A nanobody against a DUF2190 family protein from Nocardiaceae

The starting design is a 116-residue nanobody with no settled way of sitting on its target, a DUF2190 family protein from Nocardiaceae. The prediction cannot place it reliably, so we begin without any contacts we can trust. Every structure and outcome here is computed, by comparing predicted interfaces, and none is measured.

The target sequence: MPNPTFGIGPVTHKVATAVNKFHVVKLGSTGIAPCGAADLPYGAVAQSGKPAATRSDNDLAHGLPSVLAVHTVGVLPLTKATTSAAFATGDVVYVAADGKVAKTGDTAIGIAVKASTATDTTVRTQLAGPFLPAPVTEES

The starting nanobody: QLQLVESGGGLVQAGGSMRLSCAASGTSFLFSMGWHRQAPGKQRELVAKIQLTYPIYDDSVKGRFTISRDNTKNTVYLQMNSLKVEDTAVYYCAASTPYRPGDLYWGQGTQVTVSS

The predicted pose of the binder on its target:
């Protein structure tokens, strides 16, 4: 069978924990959640979302989607943990708390593709993905 | 577990060209790959690297050296043109993963000698 054609685009996932636009996410068994500094990042989102259970109130004026496209490659703005942190083109972008990013850290999510000044809230980042989720155990 | 296997290197006349190769085995998730060099009596210094798709060159080699990466082979190449005697050094392949990308893995090094 030929491979699917969507391998270079974003992949949709259920939202397990509310996530904000331009935040880094991790992937667990029930869906995506904000990625913290000690987590393995999966990708990032361009829209906010919340779990389906909070949407089941049957109101069209209710808010955010419960399924989001997750970007694992390409360029996306990512929300800085400290807005005053300036990035130059080529700087490593690290995962920080609550799905945000920083100039320092243990795990890179990507590379800044243009400068982000001390007043910009995001840094445009070439994503390092795709990261793979943790492997499923084999004891079944 | 990550192993870097270098090839290329040797003796070349000034003005000549040489291509170095470095293949990584043991993982598919490399953040950066590149080259450092150490001349006699000097510290090891960056020559060029690719972080994802973004190349970075030392000023002394800009316009003469070209770094490239083959994503399907997890291999980095350094094309060195217009070589000068001052380019003589041991050239080391270096790579990192996204986790602690400042912690580099190193190859064994290959000698490049540019004769006048």
């Amino acid at each position: 069978m030929p491979n699917p054609t969507f391998g270079i685009g974003p992949v949709t996932h259920k939202v397990a924990t509310a996530v904000n636009k331009f935040h880094v996410v991790k992937l667990g068994s029930t869906g995506i959640a904000p990625c913290g500094a000690a987590d393995l990042p999966y990708g990032a989102v361009a829209q906010s979302g919340k779990p389906a259970a909070t949407r089941s109130d049957n109101d069209l004026a209710h808010g955010l989607p419960s399924v989001l496209a997750v970007h694992t490659v390409g360029v996306l703005p990512l929300t800085k943990a400290t807005t005053s942190a300036a990035f130059a083109t080529g700087d490593v972008v690290y995962v920080a708390a609550d799905g945000k990013v920083a100039k320092t850290g243990d795990t890179a999510i990507g590379i800044a593709v243009k400068a982000s000044t001390a007043t910009d809230t995001t840094v445009r980042t070439q994503l390092a993905g795709p990261f793979l989720p943790a492997p499923v155990t084999e004891e079944s | 577990q990550l192993q870097l296997v270098e090839s290329g290197g040797g003796l070349v006349q000034a003005g000549g060209s040489m291509r170095l190769s470095c293949a990584a085995s043991g993982t598919s998730f490399l953040f950066s790959m590149g080259w450092h060099r150490q001349a006699p009596g000097k510290q090891r210094e960056l020559v060029a690297k690719i972080q994802l798709t973004y190349p970075i060159y030392d000023d002394s080699v800009k316009g003469r050296f070209t770094i490239s990466r083959d994503n399907t082979k997890n291999t980095v190449y350094l094309q060195m043109n217009s070589l000068k005697v001052e380019d003589t050094a041991v050239y080391y392949c270096a790579a990192s993963t996204p986790y602690r990308p400042g912690d580099l893995y190193w190859g064994q090094g290959t000698q490049v000698t540019v004769s006048s």

Numbering runs sequentially along each chain and follows no antibody scheme. All mutations are in the binder, and each mutant is built on and compared with the incumbent, the best design so far.

The first mutant has F to Y at position 31 in CDR1 and Y to H at position 99 in CDR3, and the predicted effect on binding is unfavorable. Both sites keep a ring and become more polar, but neither design has a dependable pose, so contacts cannot explain the loss.

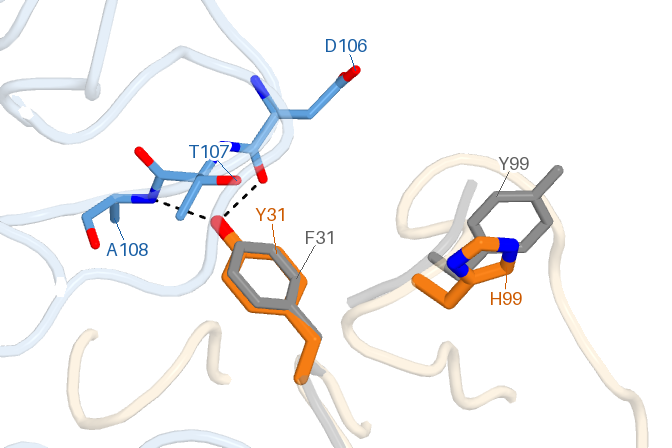
F to Y at position 31 and Y to H at position 99 near target D106, T107 and A108, with the old binder laid onto the new pose, old side chains gray, new ones orange and target residues blue. Here and below, any dashes link polar atoms that lie close in one sampled model; only those that persist from model to model count as bonds in the text.

Introduced together, Y to K at position 54 in CDR2 and Y to S at position 99 lower the predicted affinity. Two broad aromatic faces give way to a flexible cation and a small hydroxyl group. That may cost packing surface, though the placement is too uncertain to say where.

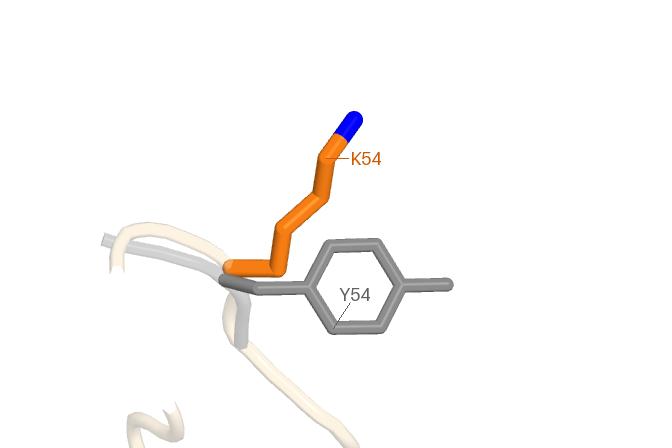
Y to K at position 54, with the old binder laid onto the new pose and no target residue close enough to draw.

With Q to W at position 51 in CDR2 and R to K at position 100 in CDR3, the modelled affinity falls. One mutation adds a bulky indole, while the other keeps its positive charge. There is again no reliable interface to interpret.

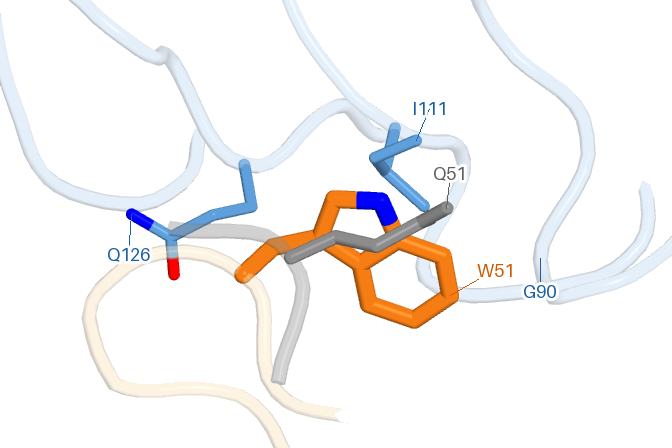
Q to W at position 51 near target G90, I111 and Q126, with the old binder laid onto the new pose.

The mutant with P to D at position 98 and Y to F at position 99 is predicted to be a weaker binder. CDR3 loses the backbone restraint of proline and a hydroxyl, and gains a negative charge. Its position on the target stays unresolved, and so does the cause.

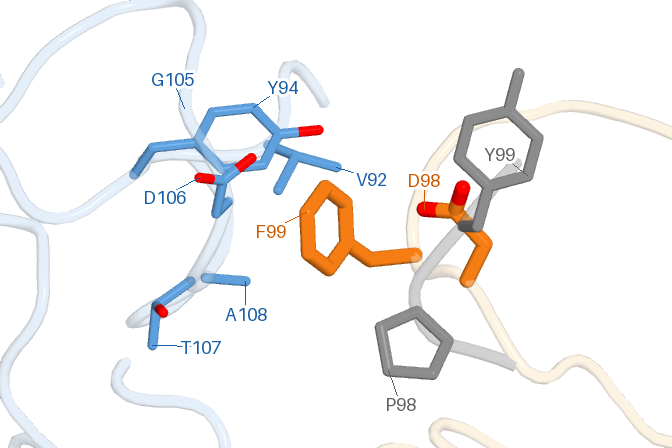
P to D at position 98 and Y to F at position 99 near target V92, Y94 and G105 through A108, with the old binder laid onto the new pose.

With F to M at position 31 and Q to Y at position 51, computed recognition of the target is poorer. Taking a ring out of CDR1 and adding one to CDR2 yields no trustworthy contacts, and the starting design remains the incumbent.

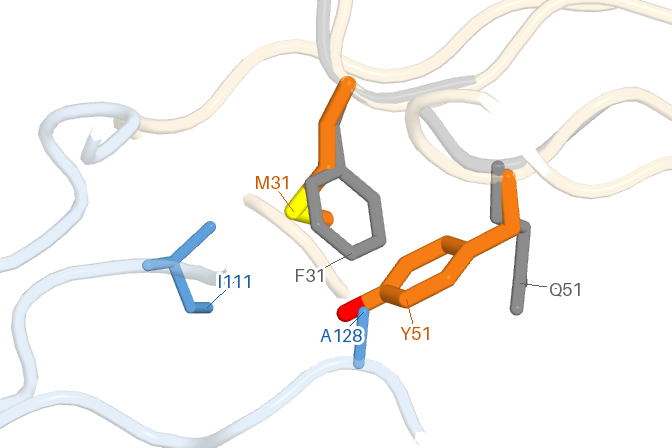
F to M at position 31 and Q to Y at position 51 near target I111 and A128, with the old binder laid onto the new pose.

Next come Q to R at position 51 and T to D at position 53, which help predicted binding. We now have a pose to read. In CDR2, R51 lies against target V92, and D53 hydrogen-bonds to target Q126, both strand residues. Arginine's long aliphatic stem plausibly suits the valine, and a carboxylate is a natural partner for a glutamine amide, though I cannot separate their contributions. Both mutations go forward in the new incumbent.

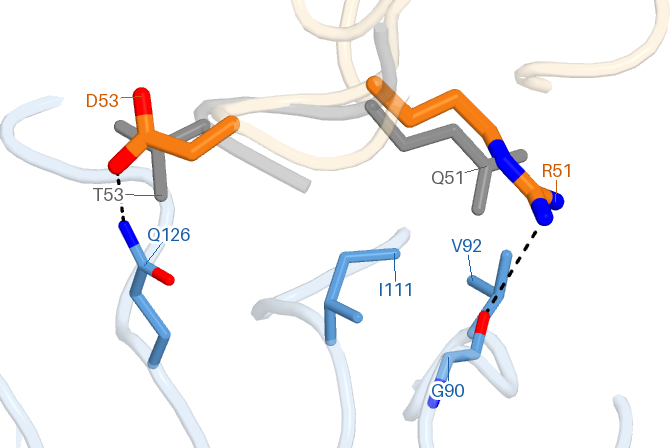
Q to R at position 51 and T to D at position 53, with target G90, V92, I111 and Q126.

For F to W at position 31 and L to H at position 52, the computed effect on binding is strongly unfavorable. In the incumbent, F31 rests on target V92, A108, G110, I111 and A128, while L52 covers the last three of these and target Q126. The mutant can no longer be placed reliably. I suspect this largely nonpolar patch tolerates the bigger indole or the polar imidazole badly, or perhaps both.

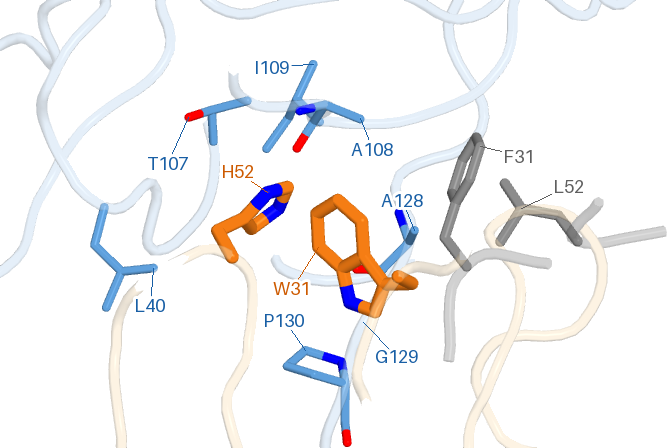
F to W at position 31 and L to H at position 52, with target L40, T107 through I109 and A128 through P130.

Introduced into CDR1, S to H at position 28 and F to N at position 29 give a greatly improved predicted affinity. Position 28 makes no consistent contact before or after. F29 leaned on target A128, whereas N29 hydrogen-bonds to the backbone of target A128 and P130. A small amide satisfying this loop's exposed main chain is the likelier explanation, although a contribution from H28 is not excluded. The incumbent now carries both.

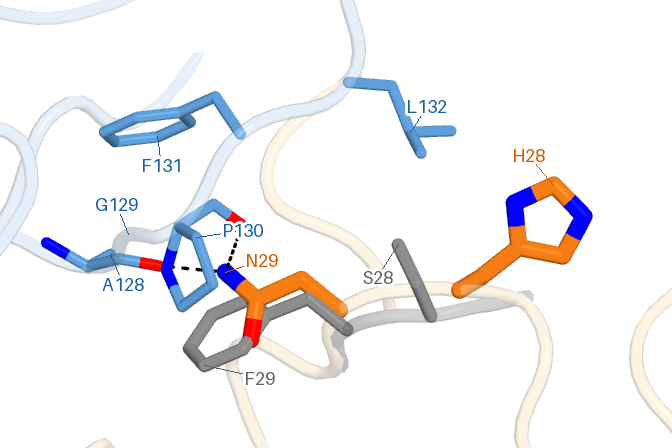
S to H at position 28 and F to N at position 29, with target A128 through L132.

With S to G at position 32 and R to I at position 51, the expected affinity falls sharply. Neither residue at 32 holds a contact, though glycine could loosen CDR1. In the incumbent, R51 lies across target V92 and I111 and hydrogen-bonds to the backbone of target G90. I51 keeps only the contact with target I111, which suggests that hydrophobicity is no substitute for arginine's reach and polar tip.

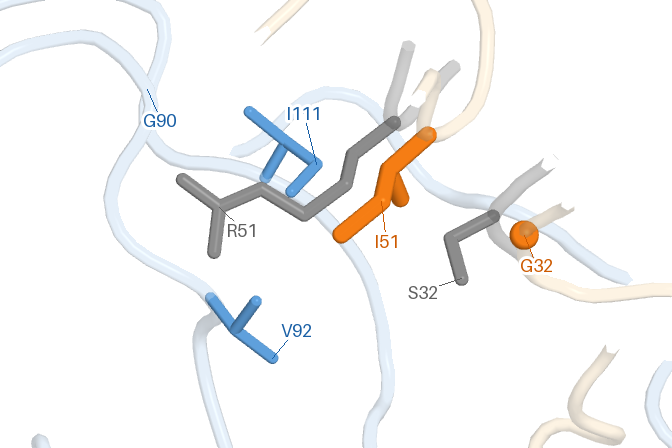
S to G at position 32 and R to I at position 51, with target G90, V92 and I111.

The mutant with R to I at position 100 and P to M at position 101 is modelled as a much weaker binder. R100 had a main-chain hydrogen bond with the backbone of target D106, and P101 sat against target Y94; now the whole pose is uncertain. Isoleucine could in principle make the same backbone bond, so the trouble may lie in a changed CDR3 shape.

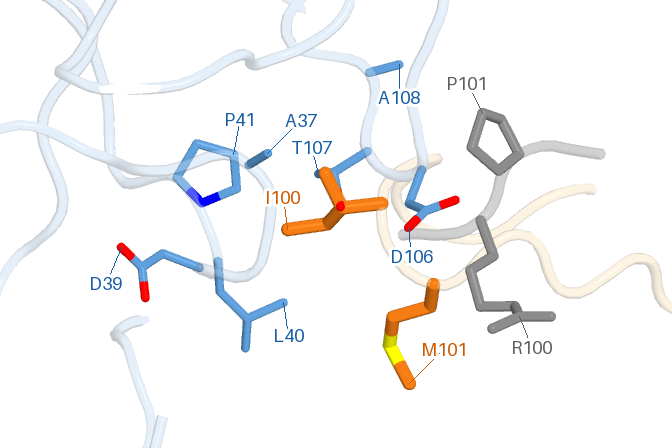
R to I at position 100 and P to M at position 101 near target L40, P41 and D106 through A108, with the mutant laid onto the earlier design's pose.

In the mutant with H to N at position 28 and P to F at position 98, predicted recognition is far poorer. Local contacts hardly explain it. N28 grazes target L132, and F98 keeps proline's main-chain bond with target A108 and its contact with target F131, even adding target P41. Elsewhere, however, N29 loses its bond to target P130 and binder Y54 leaves target V113, so the larger ring may be nudging the nanobody out of register.

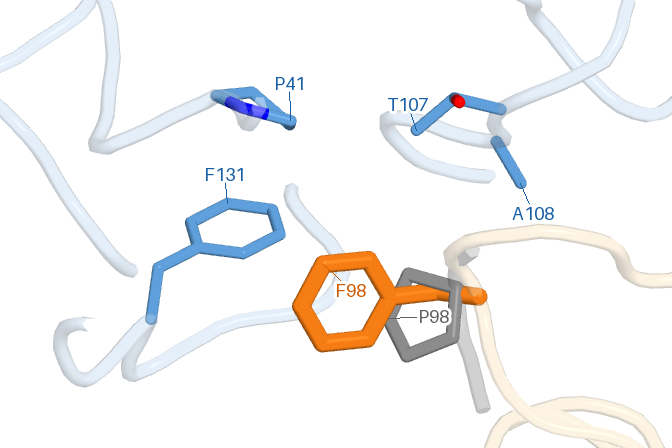
P to F at position 98, with target P41, T107, A108 and F131.

Pairing L to R at position 52 with P to L at position 98 badly hurts computed binding. The incumbent sets L52 against target I111, Q126 and A128, and P98 against target A108 and F131, but the mutant has no dependable placement. A charge on the nonpolar patch could be responsible, as could the loss of proline's rigidity.

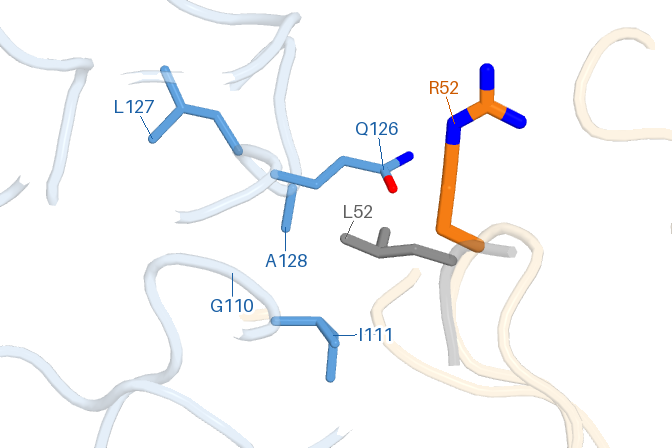
L to R at position 52 near target G110, I111 and Q126 through A128, with the mutant laid onto the earlier design's pose.

For D to T at position 53 and G to K at position 102, the predicted effect on binding is favorable. T53, the starting residue, keeps the hydrogen bond to target Q126 and packs against it too, so that bond needs no negative charge. Where G102 made no lasting contact, K102 lies on target Y94 and hydrogen-bonds to the backbone of target G105, a good use of a long stem ending in an amine.

The neighbors adjust as well. Binder Y54 gives up target I111 and V113 for a bond to the backbone of target T89, binder P98 gains target A128, and binder P101 moves from target Y94 to target D106. The gain may come from either mutation or from this resettling, and both mutations pass into the incumbent.

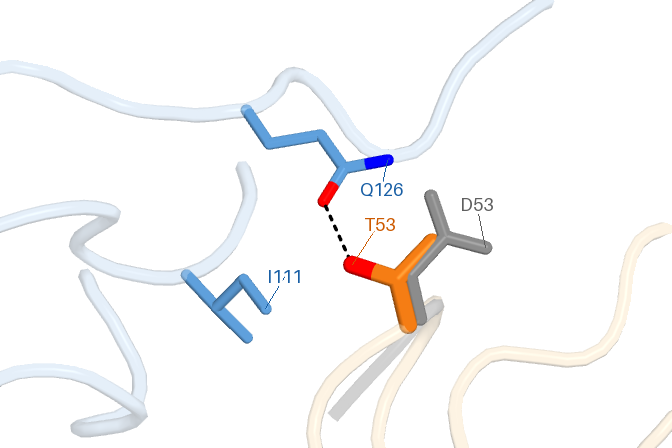
D to T at position 53, with target I111 and Q126.

Introduced into CDR3, Y to S at position 99 and R to G at position 100 severely compromise the modelled affinity. Y99 packs against target L40 and F131, bonds through its hydroxyl to the backbone of target L132, and bonds through its own backbone to target T107. S99 merely brushes target D106 and T107, and binder Y54 loses its bond to target T89. Position 100 only skims target D106 either way, so I suspect the missing ring, though glycine may also slacken the loop.

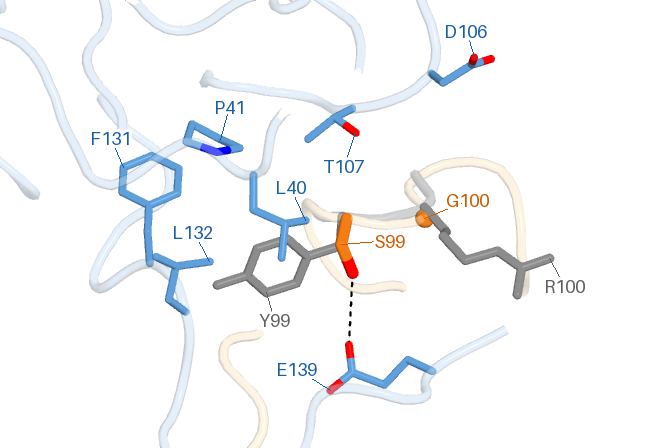
Y to S at position 99 and R to G at position 100, with target L40, D106, T107, F131 and L132.

With Y to W at position 99 and R to H at position 100, the predicted affinity falls. W99 retains target L40 and the bond to target T107, but loses target F131 and the bond to target L132. H100 is as marginal a contact as arginine was. The loss is smaller than in the serine mutant, consistent with another aromatic doing part of tyrosine's job.

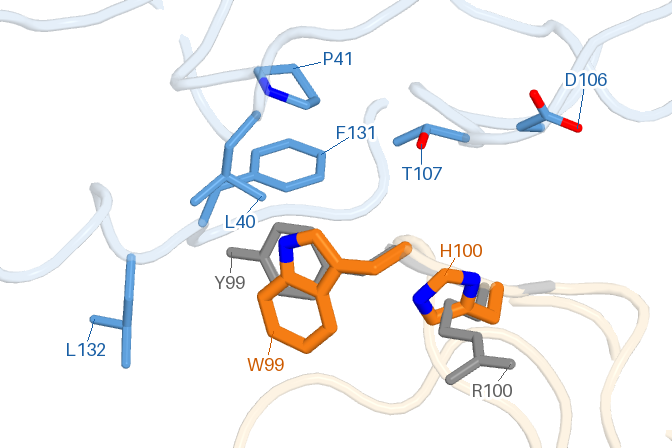
Y to W at position 99 and R to H at position 100, with target L40, D106, T107, F131 and L132.

The mutant with N to P at position 29 and R to I at position 100 is expected to bind much more weakly. Proline has no donor to replace asparagine's bonds to target A128 and P130, and it only grazes those residues and target L132. I100 stays at the fringe of target D106, and binder Y54 again loses its bond to target T89. The missing amide seems the likeliest cause.

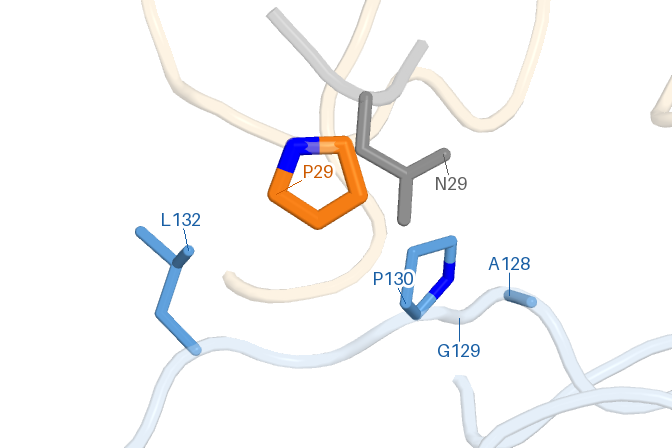
N to P at position 29, with target A128, G129, P130 and L132.

With N to F at position 29 and R to Y at position 51, computed recognition is far poorer, and no reliable pose remains. Rings replace two side chains that bonded to the target's main chain, N29 at target A128 and P130, and R51 at target G90. Presumably aromatic bulk cannot make up for these anchors.

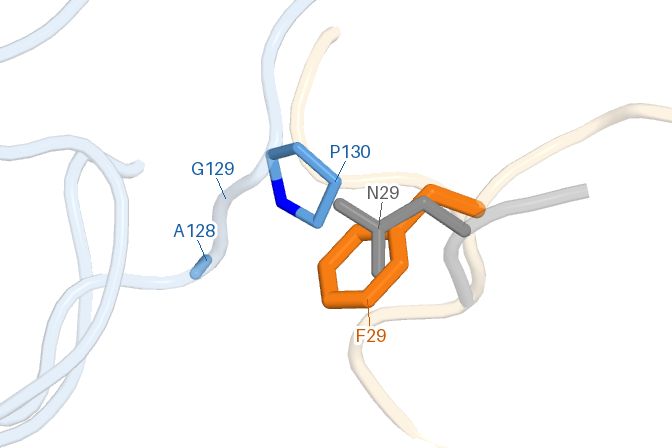
N to F at position 29 near target A128, G129 and P130, with the mutant laid onto the earlier design's pose.

Combining L to Y at position 52 with Y to D at position 99 greatly hurts predicted binding, and the placement becomes uncertain. Tyrosine may be too large for leucine's seat on target I111, Q126 and A128, while aspartate offers a short, charged group where target L40 and F131 had a ring. Either could account for the loss, and the incumbent stands.

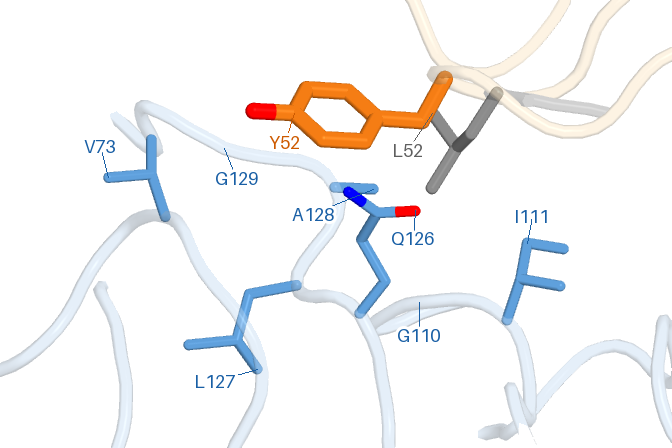
L to Y at position 52, with target V73, G110, I111 and Q126 through A128.

The best design overall is therefore the one that took D to T at position 53 and G to K at position 102. It differs from the start in carrying H28, N29, R51 and K102. Its predicted binding is far better than the start's, and its interface is modelled with moderate confidence.

Its sequence: QLQLVESGGGLVQAGGSMRLSCAASGTHNLFSMGWHRQAPGKQRELVAKIRLTYPIYDDSVKGRFTISRDNTKNTVYLQMNSLKVEDTAVYYCAASTPYRPKDLYWGQGTQVTVSS

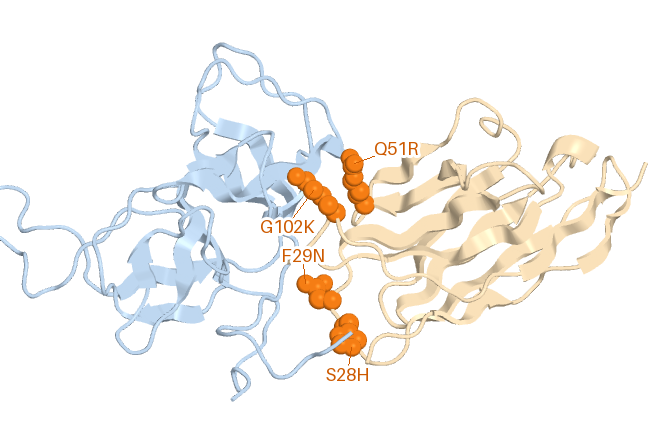
The whole final complex, with the target pale blue, the binder pale orange and the side chains that differ from the start as orange spheres.

The predictions favor a binder that covers the target's nonpolar patch and surrounds it with hydrogen bonds, mostly to the target's backbone. Since the mutations came in pairs, each single-position preference is an inference. At the center, binder F31 and L52 supply hydrophobic side chains of suitable size for the surface around target V92, I111 and A128. Around them, the favored choices are a small amide at 29 for target A128 and P130, long donors at 51 and 102 that lie on target V92 and Y94 and reach target G90 and G105, a compact hydrogen-bonding residue at 53 for target Q126, and tyrosine at 54 for target T89. CDR3 does best with prolines at 98 and 101 and tyrosine at 99, whose ring and hydroxyl both engage the target.

The predictions argue against charge or extra bulk at the center, against replacing the donors at 29 and 51 with hydrophobic or aromatic side chains, and against giving up the binder's Y99 or its CDR3 prolines. Binder positions 28, 32 and 100 make little direct contact, but no mutant shows that they are free to vary.